Interviewer: A tryptophan on a target helix, with two more tryptophans nearby, gives this site its character. The target is a pyridoxamine 5'-phosphate oxidase N-terminal domain-containing protein from Actinomycetes, paired here with a 90-residue minibinder.

The target sequence is MLTDADRALLSRPLHAYVATVAKPDRLPAPRPVWFDLTPEGDIQIFSTPTTARVARLRAVPRATAVVATPIGEPEHWVAVEGDVTLHDEGASELAAKLAHRYWGEELDAAHAAVVDEWLRSELVRIAIHPTAVKRFAD

The starting binder is GAKKLIKLAEQYQELVQDIIDDMGDPDSDYAVKLRKLLDELEEEFEKEKNTEDEEELRNSKVYEVIKKIIKVDPEAGNPYLAEVYAQLMW

The predicted pose of the binder on its target:
């Protein structure tokens, strides 16, 4: 279960390092992504449906996500393990929300063009429902 | 200038190569298409890597191939790939 302090950390525009279950001959590869924390305590990210991440999640719908404070701040990290669900609905809205959260409410022309490309694409919303939470907080 | 754009194109190539290396099914239509485009990008980049004229680079096949790669959309939501692409195009 996420604490209030965990939720405060997960509400910041930090990177989540997300890993999925790999095939037996490959190591899991944590990747930095933008993420959102829902009111229900789920971590959600977006991707295109054709990526390796989505393929792995369709095969084994489990993921981990780690978020930590930047170097120079008091130590706090949260590691989530959870069950994954994939959704078509809400994916474009999530992508736009995250673009404004991480790049700012006013997108310059370059960032707006990237968002436009995403919004023309098929996207999937990936929801990680926590089943275990580990943390360190100083 | 052209030097910065060449560096960004090199970073883009490296990020896409990492995505290909991470794929679980290297024989999927998606993986084959992306790998073919990355091979094409490498070839065109070698032709342009000493180019000093920014307009010449922007009109080159390096840029044409990058635009093709983004339409395959190797990984939406990858913040490093998105940022490099944004800087290349603007």
């Amino acid at each position: 279960m996420l604490t209030d302090a965990d939720r405060a950390l997960l509400s910041r525009p930090l990177h989540a390092y997300v890993a999925t279950v790999a095939k037996p001959d490959r190591l899991p590869a944590p990747r930095p992504v933008w993420f959102d924390l829902t009111p229900e305590g789920d971590i959600q990210i977006f991707s295109t449906p054709t990526t390796a991440r989505v393929a792995r999640l369709r095969a084994v719908p489990r993921a981990t996500a780690v978020v930590a404070t930047p170097i120079g701040e008091p130590e706090h990290w949260v590691a989530v393990e959870g069950d994954v669900t994939l959704h078509d609905e809400g994916a474009s809205e999530l992508a736009a929300k995250l673009a404004h959260r991480y790049w700012g409410e006013e997108l310059d022309a370059a960032h707006a063009a990237v968002v436009d490309e995403w919004l023309r694409s098929e996207l999937v919303r990936i929801a990680i429902h926590p089943t275990a939470v580990k943390r360190f907080a100083d | 200038g052209a030097k910065k754009l060449i560096k960004l194109a090199e970073q883009y190539q490296e990020l896409v190569q990492d995505i290909i290396d991470d794929m679980g099914d290297p024989d999927s239509d998606y993986a084959v298409k992306l790998r073919k485009l990355l091979d094409e990008l490498e070839e065109e980049f070698e032709k342009e890597k000493n180019t000093e004229d920014e307009e010449e680079l922007r009109n080159s096949k390096v840029y044409e191939v990058i635009k093709k790669i983004i339409k395959v959309d190797p990984e939406a939501g990858n913040p490093y790939l998105a940022e490099v692409y944004a800087q290349l195009m603007w």

Designer: All the structures and outcomes are computed predictions, so experiments might tell a different story.

Interviewer: The first step is A76L. In a binder loop, Ala76 rests against target Phe46 and Ser47. Is the interaction likely to be reinforced?

Designer: No, likely undermined. The leucine variant cannot be placed reliably on the target, so its contacts are unknown. There may be too little room for the larger side chain.

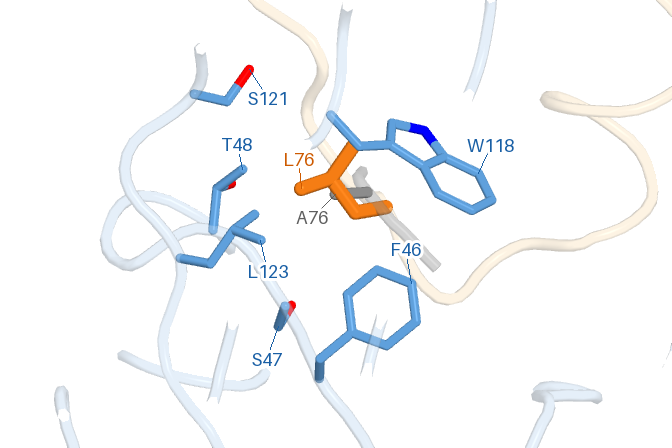
A76L near target Phe46, Ser47 and Trp118, with the old side chain gray, the new one orange and target residues blue. In every panel, a dashed line is a polar contact in that particular model; the text goes by what most predictions agree on, which may be fewer bonds.

Interviewer: Binder Pro79, in helix 5, nestles among target His15, Pro32, Val33 and Trp34. True or false: P79L is predicted to outperform the starting design.

Designer: False, it is predicted to underperform. No dependable bound arrangement emerges. Proline's compact ring probably suits this largely nonpolar patch better than a protruding leucine.

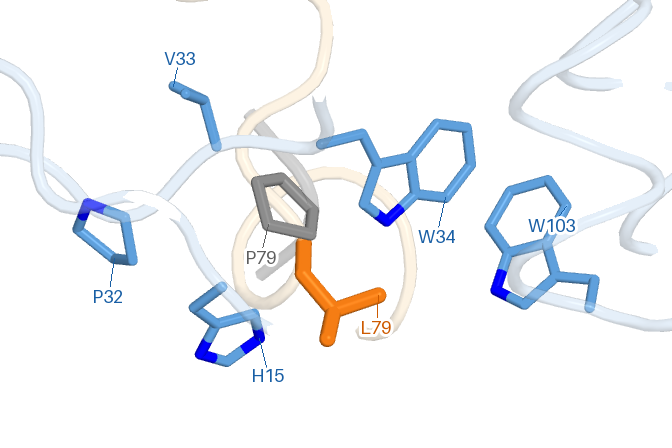
P79L beside target His15, Pro32, Val33 and Trp34.

Interviewer: Binder Glu83, on the same helix, hydrogen-bonds to target His111. What happens to binding with E83D?

Designer: It likely goes down, and where the binder sits becomes uncertain. Aspartate keeps the charge but is one carbon shorter, which suggests that reach matters.

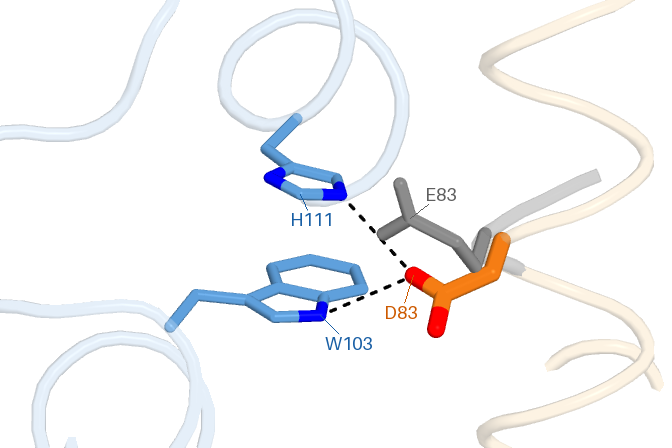
E83D with target Trp103 and His111.

Interviewer: Binder Ile70, in helix 4, has no lasting target contact, while the binder's terminal Trp90 lies against target Ala109, Ala110 and Ala113. Tell me whether I70F+W90Q leaves predicted binding better or worse.

Designer: Far better in the predictions, making this the current lead. Phe70 settles against target Val114 and Glu117, and Gln90 hydrogen-bonds to target Asp108. Binder Tyr80 also engages target His15 and binder Ala86 meets target His111, though binder Asp22 loses a backbone hydrogen bond with target Arg56. Added packing and polar bonding could both help, and this step cannot divide the credit.

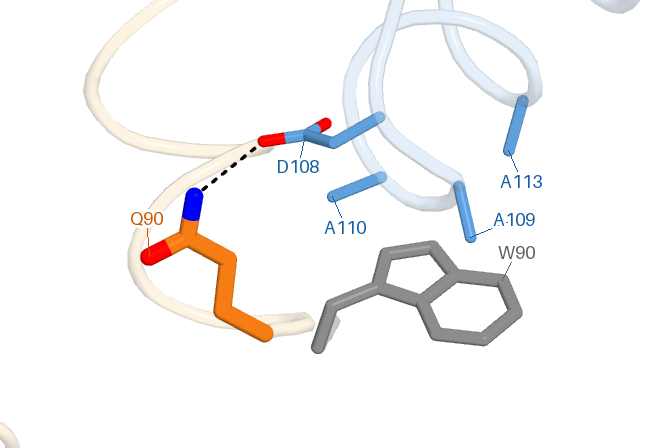
W90Q beside target Asp108, Ala109, Ala110 and Ala113.

Interviewer: F70S replaces the binder ring that now lies on target Val114 and Glu117. Is that likely to strengthen the interaction?

Designer: No, it likely weakens it. Ser70 hydrogen-bonds to target Glu117 but leaves Val114, and binder Tyr80 loses its bond to target His15. A small polar group seems a poor substitute for broad nonpolar contact.

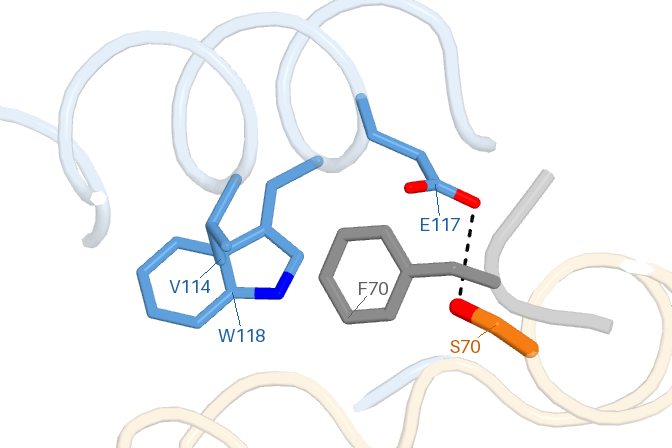
F70S near target Val114, Glu117 and Trp118.

Interviewer: Binder Tyr30, in helix 2, leans on target Thr50. True or false: Y30D is predicted to bind better than the current lead.

Designer: False, it is predicted to bind worse. Asp30 only grazes that threonine, presumably because it lacks the ring's reach and surface.

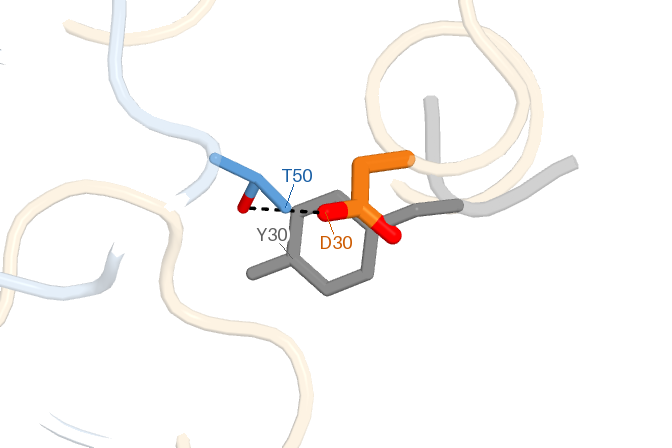
Y30D next to target Thr50.

Interviewer: Back to binder Phe70 and its contacts with target Val114 and Glu117. What happens to binding with F70V?

Designer: It likely drops. Val70 still meets target Glu117 but misses Val114, and the bond from binder Tyr80 to target His15 again disappears. Taken with serine, this suggests that the position needs size as well as nonpolar character.

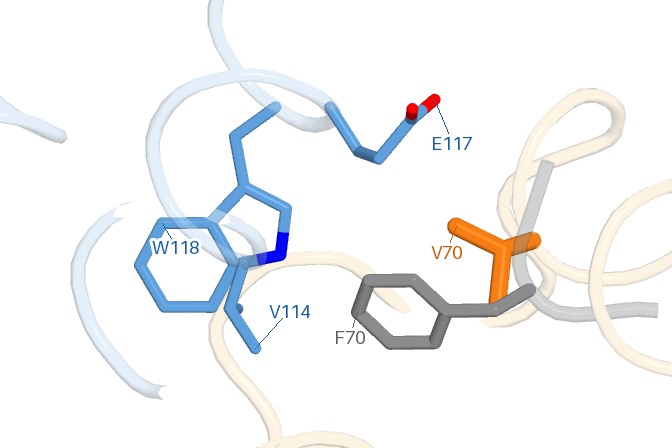
F70V near target Val114, Glu117 and Trp118.

Interviewer: Its neighbor in binder helix 4, Lys71, just brushes target Glu117. Does K71N leave modelled binding better or worse?

Designer: Worse, by prediction. Asn71 makes similarly faint contact, so the contacts don't explain it. Losing a positive charge near that glutamate is one possibility.

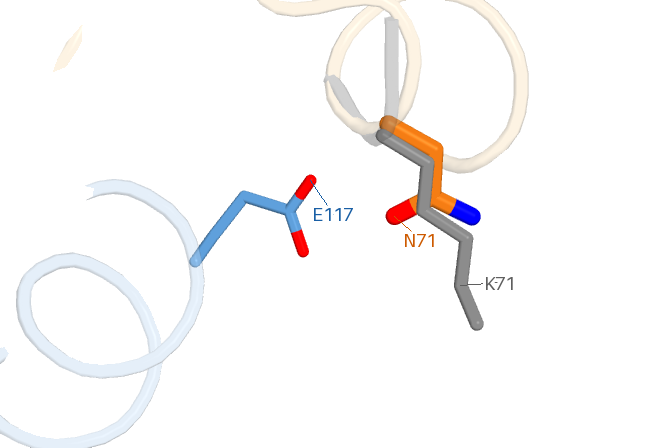
K71N alongside target Glu117.

Interviewer: In the current lead, binder loop residue Glu75 forms a salt bridge with target Arg31 and rests on Thr51. Is E75D likely to reinforce the interaction?

Designer: Yes, likely reinforced, and E75D joins the current lead. Yet Asp75 only skims target Thr48, Thr51 and Arg53, and its salt bridge is gone. The contacts offer no explanation for the gain.

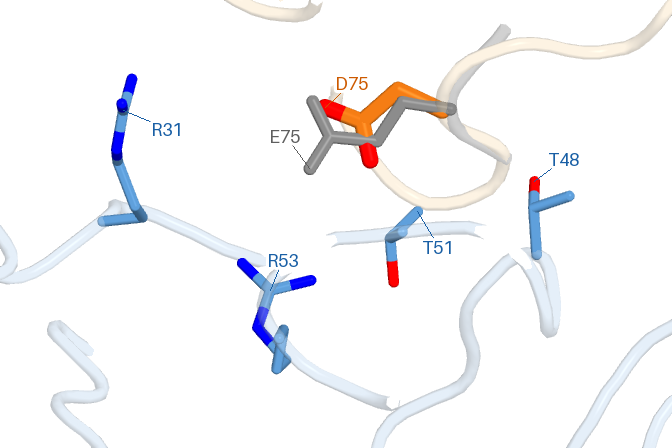
E75D among target Arg31, Thr48, Thr51 and Arg53.

Interviewer: Met23, in another binder loop, lightly touches target Arg26, Thr50 and Ala52. True or false: M23L is expected to outperform the current lead.

Designer: False, the two are predicted to roughly tie, so methionine stays. Leu23 makes a backbone hydrogen bond with target Arg26, an interaction that probably depends little on which of these side chains is present.

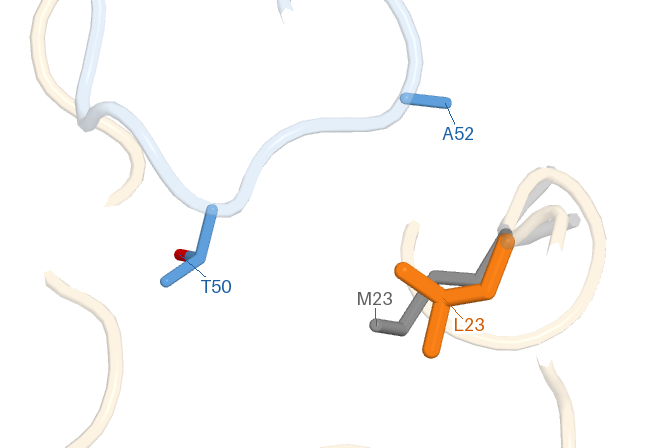
M23L near target Thr50 and Ala52.

Interviewer: Binder Asp18, in helix 1, has a salt bridge to target Arg31. What does D18P do to binding?

Designer: It likely falls sharply. Pro18 hardly reaches the arginine, and other binder contacts with target Ala52, Thr48 and Asp108 are lost. Proline removes the charge and cannot donate a helical backbone hydrogen bond, so it may also distort the helix and shift the binder.

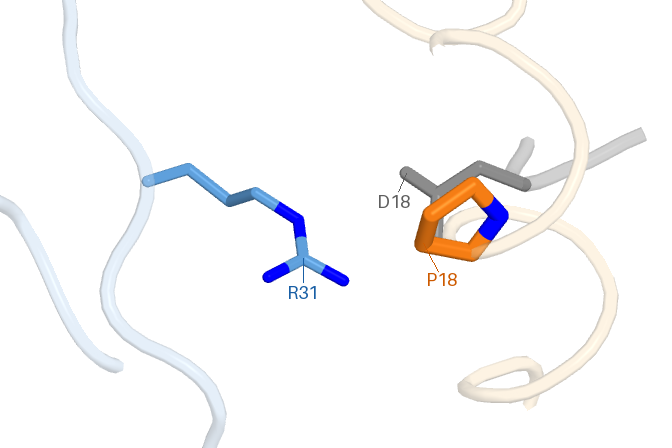
D18P beside target Arg31.

Interviewer: In binder helix 5, Tyr80 hydrogen-bonds to target His15 and lies against it and Pro32. Binder Ala82 sits against target Trp103 and Trp118. Tell me whether Y80E+A82L leaves predicted binding better or worse.

Designer: Far worse, as modelled. Glu80 keeps no consistent contact, while Leu82 touches both tryptophans plus target Trp34. Some contacts appear elsewhere, but binder Asp18 and Asp22 lose salt bridges to target Arg31 and Arg26, respectively. Lost packing at 80, crowding at 82, or both could be responsible.

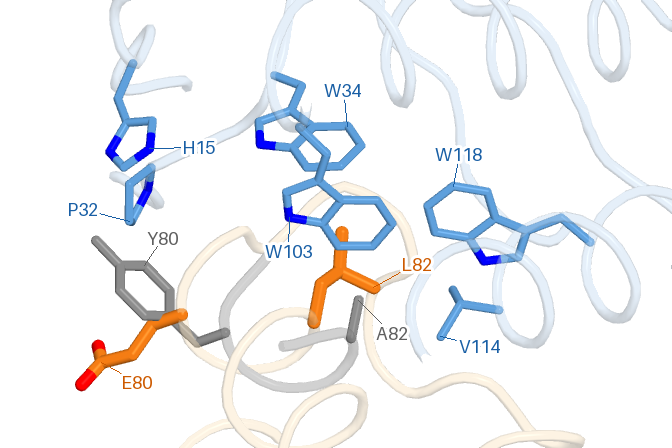
Y80E+A82L with target His15, Pro32, Trp34, Trp103 and Trp118.

Interviewer: A82Q changes only that binder alanine against target Trp103 and Trp118. Is the interaction likely to be reinforced?

Designer: No, likely undermined severely. Gln82 still touches both rings, but binder Ala76 loses a backbone hydrogen bond with target Thr48, which picks up binder Asp73 and Pro74 instead. A longer, polar side chain may fit poorly among the rings and displace the adjoining binder loop.

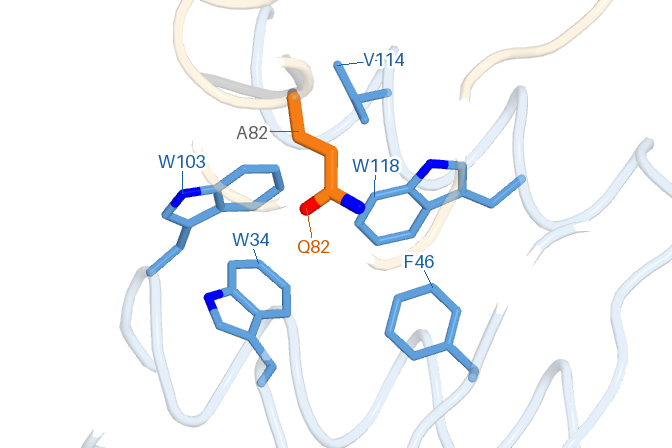
A82Q among target Trp34, Phe46, Trp103 and Trp118.

Interviewer: Binder Tyr85, in helix 5, has only glancing contact with target Val114 in the current lead. True or false: Y85M is predicted to bind better.

Designer: False, it is predicted to bind worse. Met85 sits more fully against that valine and binder Met89 reaches target Ala113, but binder Ala86 leaves target Ala110. That trade may be unfavorable, though the contacts give no clear cause.

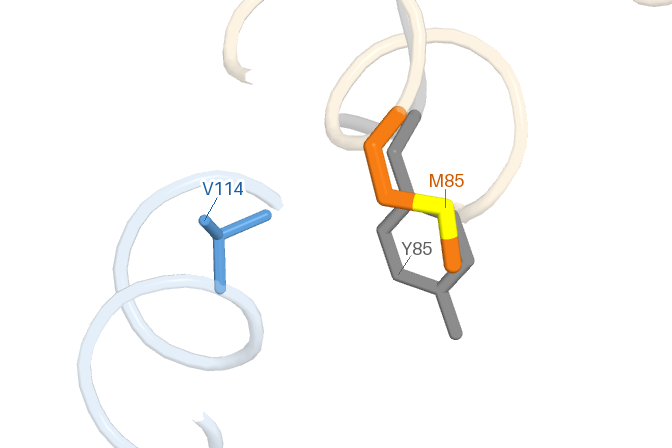
Y85M next to target Val114.

Interviewer: What happens to binding with A82S, where the binder's alanine meets target Trp103 and Trp118?

Designer: It likely goes down. Ser82 keeps only the Trp103 contact, and binder Ala76 again loses a backbone hydrogen bond with target Thr48. Serine is small, so the likelier problem is a hydroxyl in nonpolar surroundings.

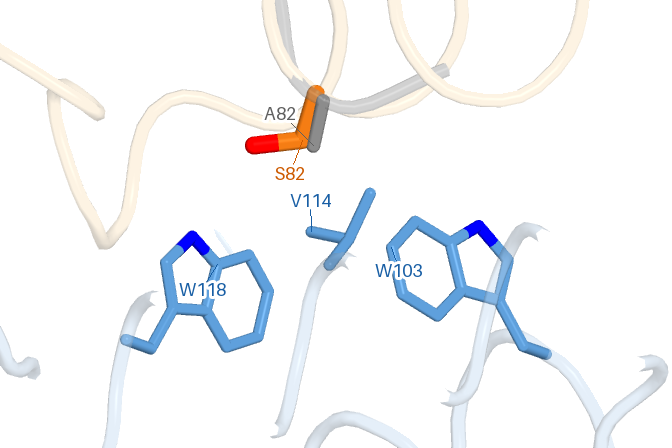
A82S beside target Trp103, Val114 and Trp118.

Interviewer: Y80L replaces the binder tyrosine that bonds to target His15 and covers it and Pro32. Is computed binding better or worse?

Designer: Neither; predicted binding is about equal, and tyrosine stays. Leu80 keeps the contact with target Pro32 but gives up His15. Nonpolar contact may be enough here, even without the hydrogen bond.

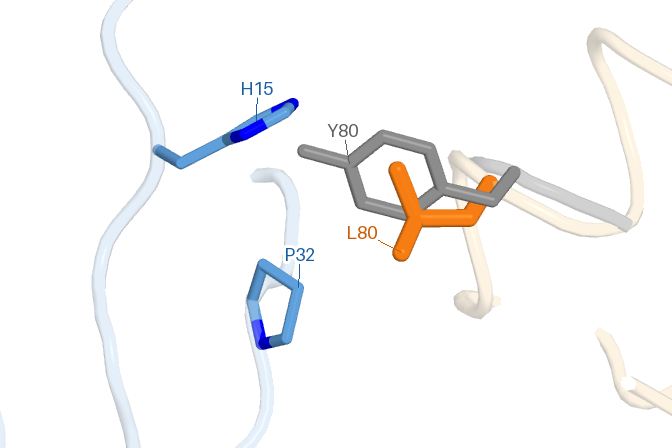
Y80L with target His15 and Pro32.

Interviewer: Binder Glu83 now hydrogen-bonds to both target Trp103 and His111. Is E83W likely to strengthen the interaction?

Designer: No, it likely weakens it greatly. Trp83 finds no stable partner, and binder Ala86 loses touch with target His111. Together with the aspartate result, this suggests a need for a hydrogen-bond acceptor with glutamate's reach.

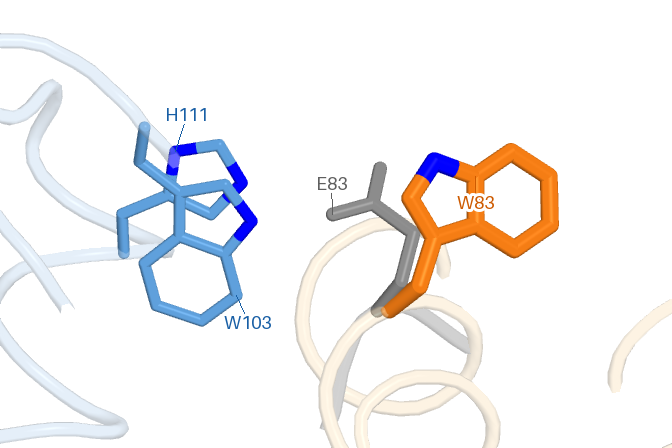
E83W near target Trp103 and His111.

Interviewer: Binder loop residue Gly24 scarcely contacts target Arg26. True or false: G24D is expected to outperform the current lead.

Designer: True, it is predicted to bind better, and the change is kept. Asp24 forms salt bridges with target Arg26 and Arg56 and lies against Lys23. Its negative charge probably complements this basic patch, where glycine has no side chain to offer.

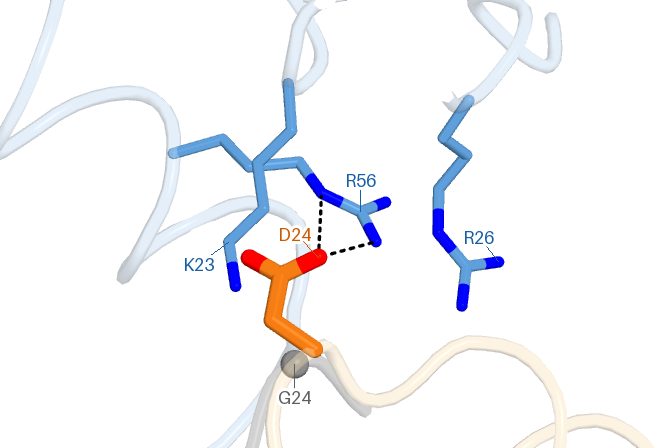
G24D among target Lys23, Arg26 and Arg56.

Interviewer: A82Y puts a ring where the binder's alanine touches target Trp103 and Trp118. What happens to binding?

Designer: It likely declines. Tyr82 touches both and adds target Trp34, but binder Ala76 and Tyr30 lose hydrogen bonds with target Thr48 and Thr50, and binder Asp22 leaves target Ala52. The ring may push the binder out of position. It costs less than glutamine, perhaps because it suits aromatic neighbors better.

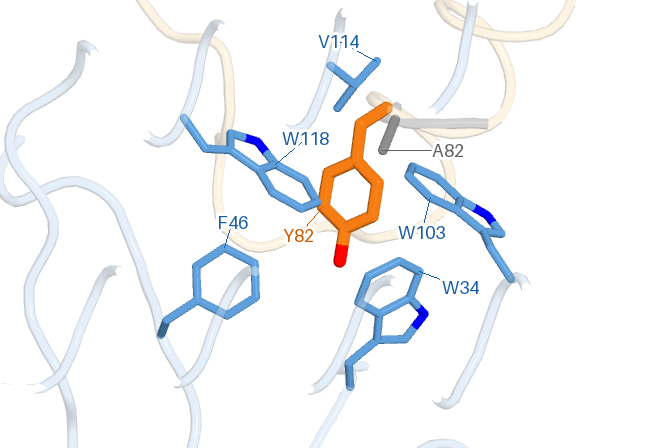
A82Y among target Trp34, Phe46, Trp103 and Trp118.

Interviewer: Which design ranks highest overall?

Designer: The one carrying G24D+I70F+E75D+W90Q, which is predicted to bind far better than the start and has a confidently modelled interface.

Its sequence is GAKKLIKLAEQYQELVQDIIDDMDDPDSDYAVKLRKLLDELEEEFEKEKNTEDEEELRNSKVYEVIKKIFKVDPDAGNPYLAEVYAQLMQ

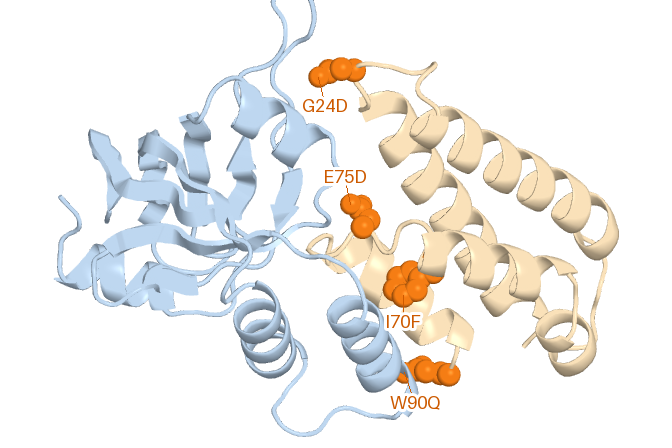
The whole final complex, with the target pale blue, the binder pale orange and side chains that differ from the start as orange spheres.

Interviewer: What does this target want from a binder?

Designer: The predictions favor acidic side chains facing target Arg26, Arg31 and Arg56, supplied by binder Asp18, Asp22 and Asp24. Around the target's aromatic residues they favor compact, nonpolar ones: binder Ala76 against target Phe46, Pro79 against target Trp34, and Ala82 against target Trp103 and Trp118.

Larger rings are preferred at binder Phe70 and Tyr85, by target Val114, and at binder Tyr30, by target Thr50. Binder position 80 accepts tyrosine or leucine. Position 83 appears to need glutamate to reach target Trp103 and His111. Binder Gln90 bonds to target Asp108, though its separate contribution is unknown. Lysine at binder position 71 and aspartate at 75 are favored for less clear reasons.

The predictions argue against proline at binder position 18, extra bulk at 76, 79 or 82, a polar group at 82, small replacements for the rings at 30 and 70, and a shorter or bulky residue at 83. They also suggest judging a change across the whole interface, since a new local contact can come with losses elsewhere.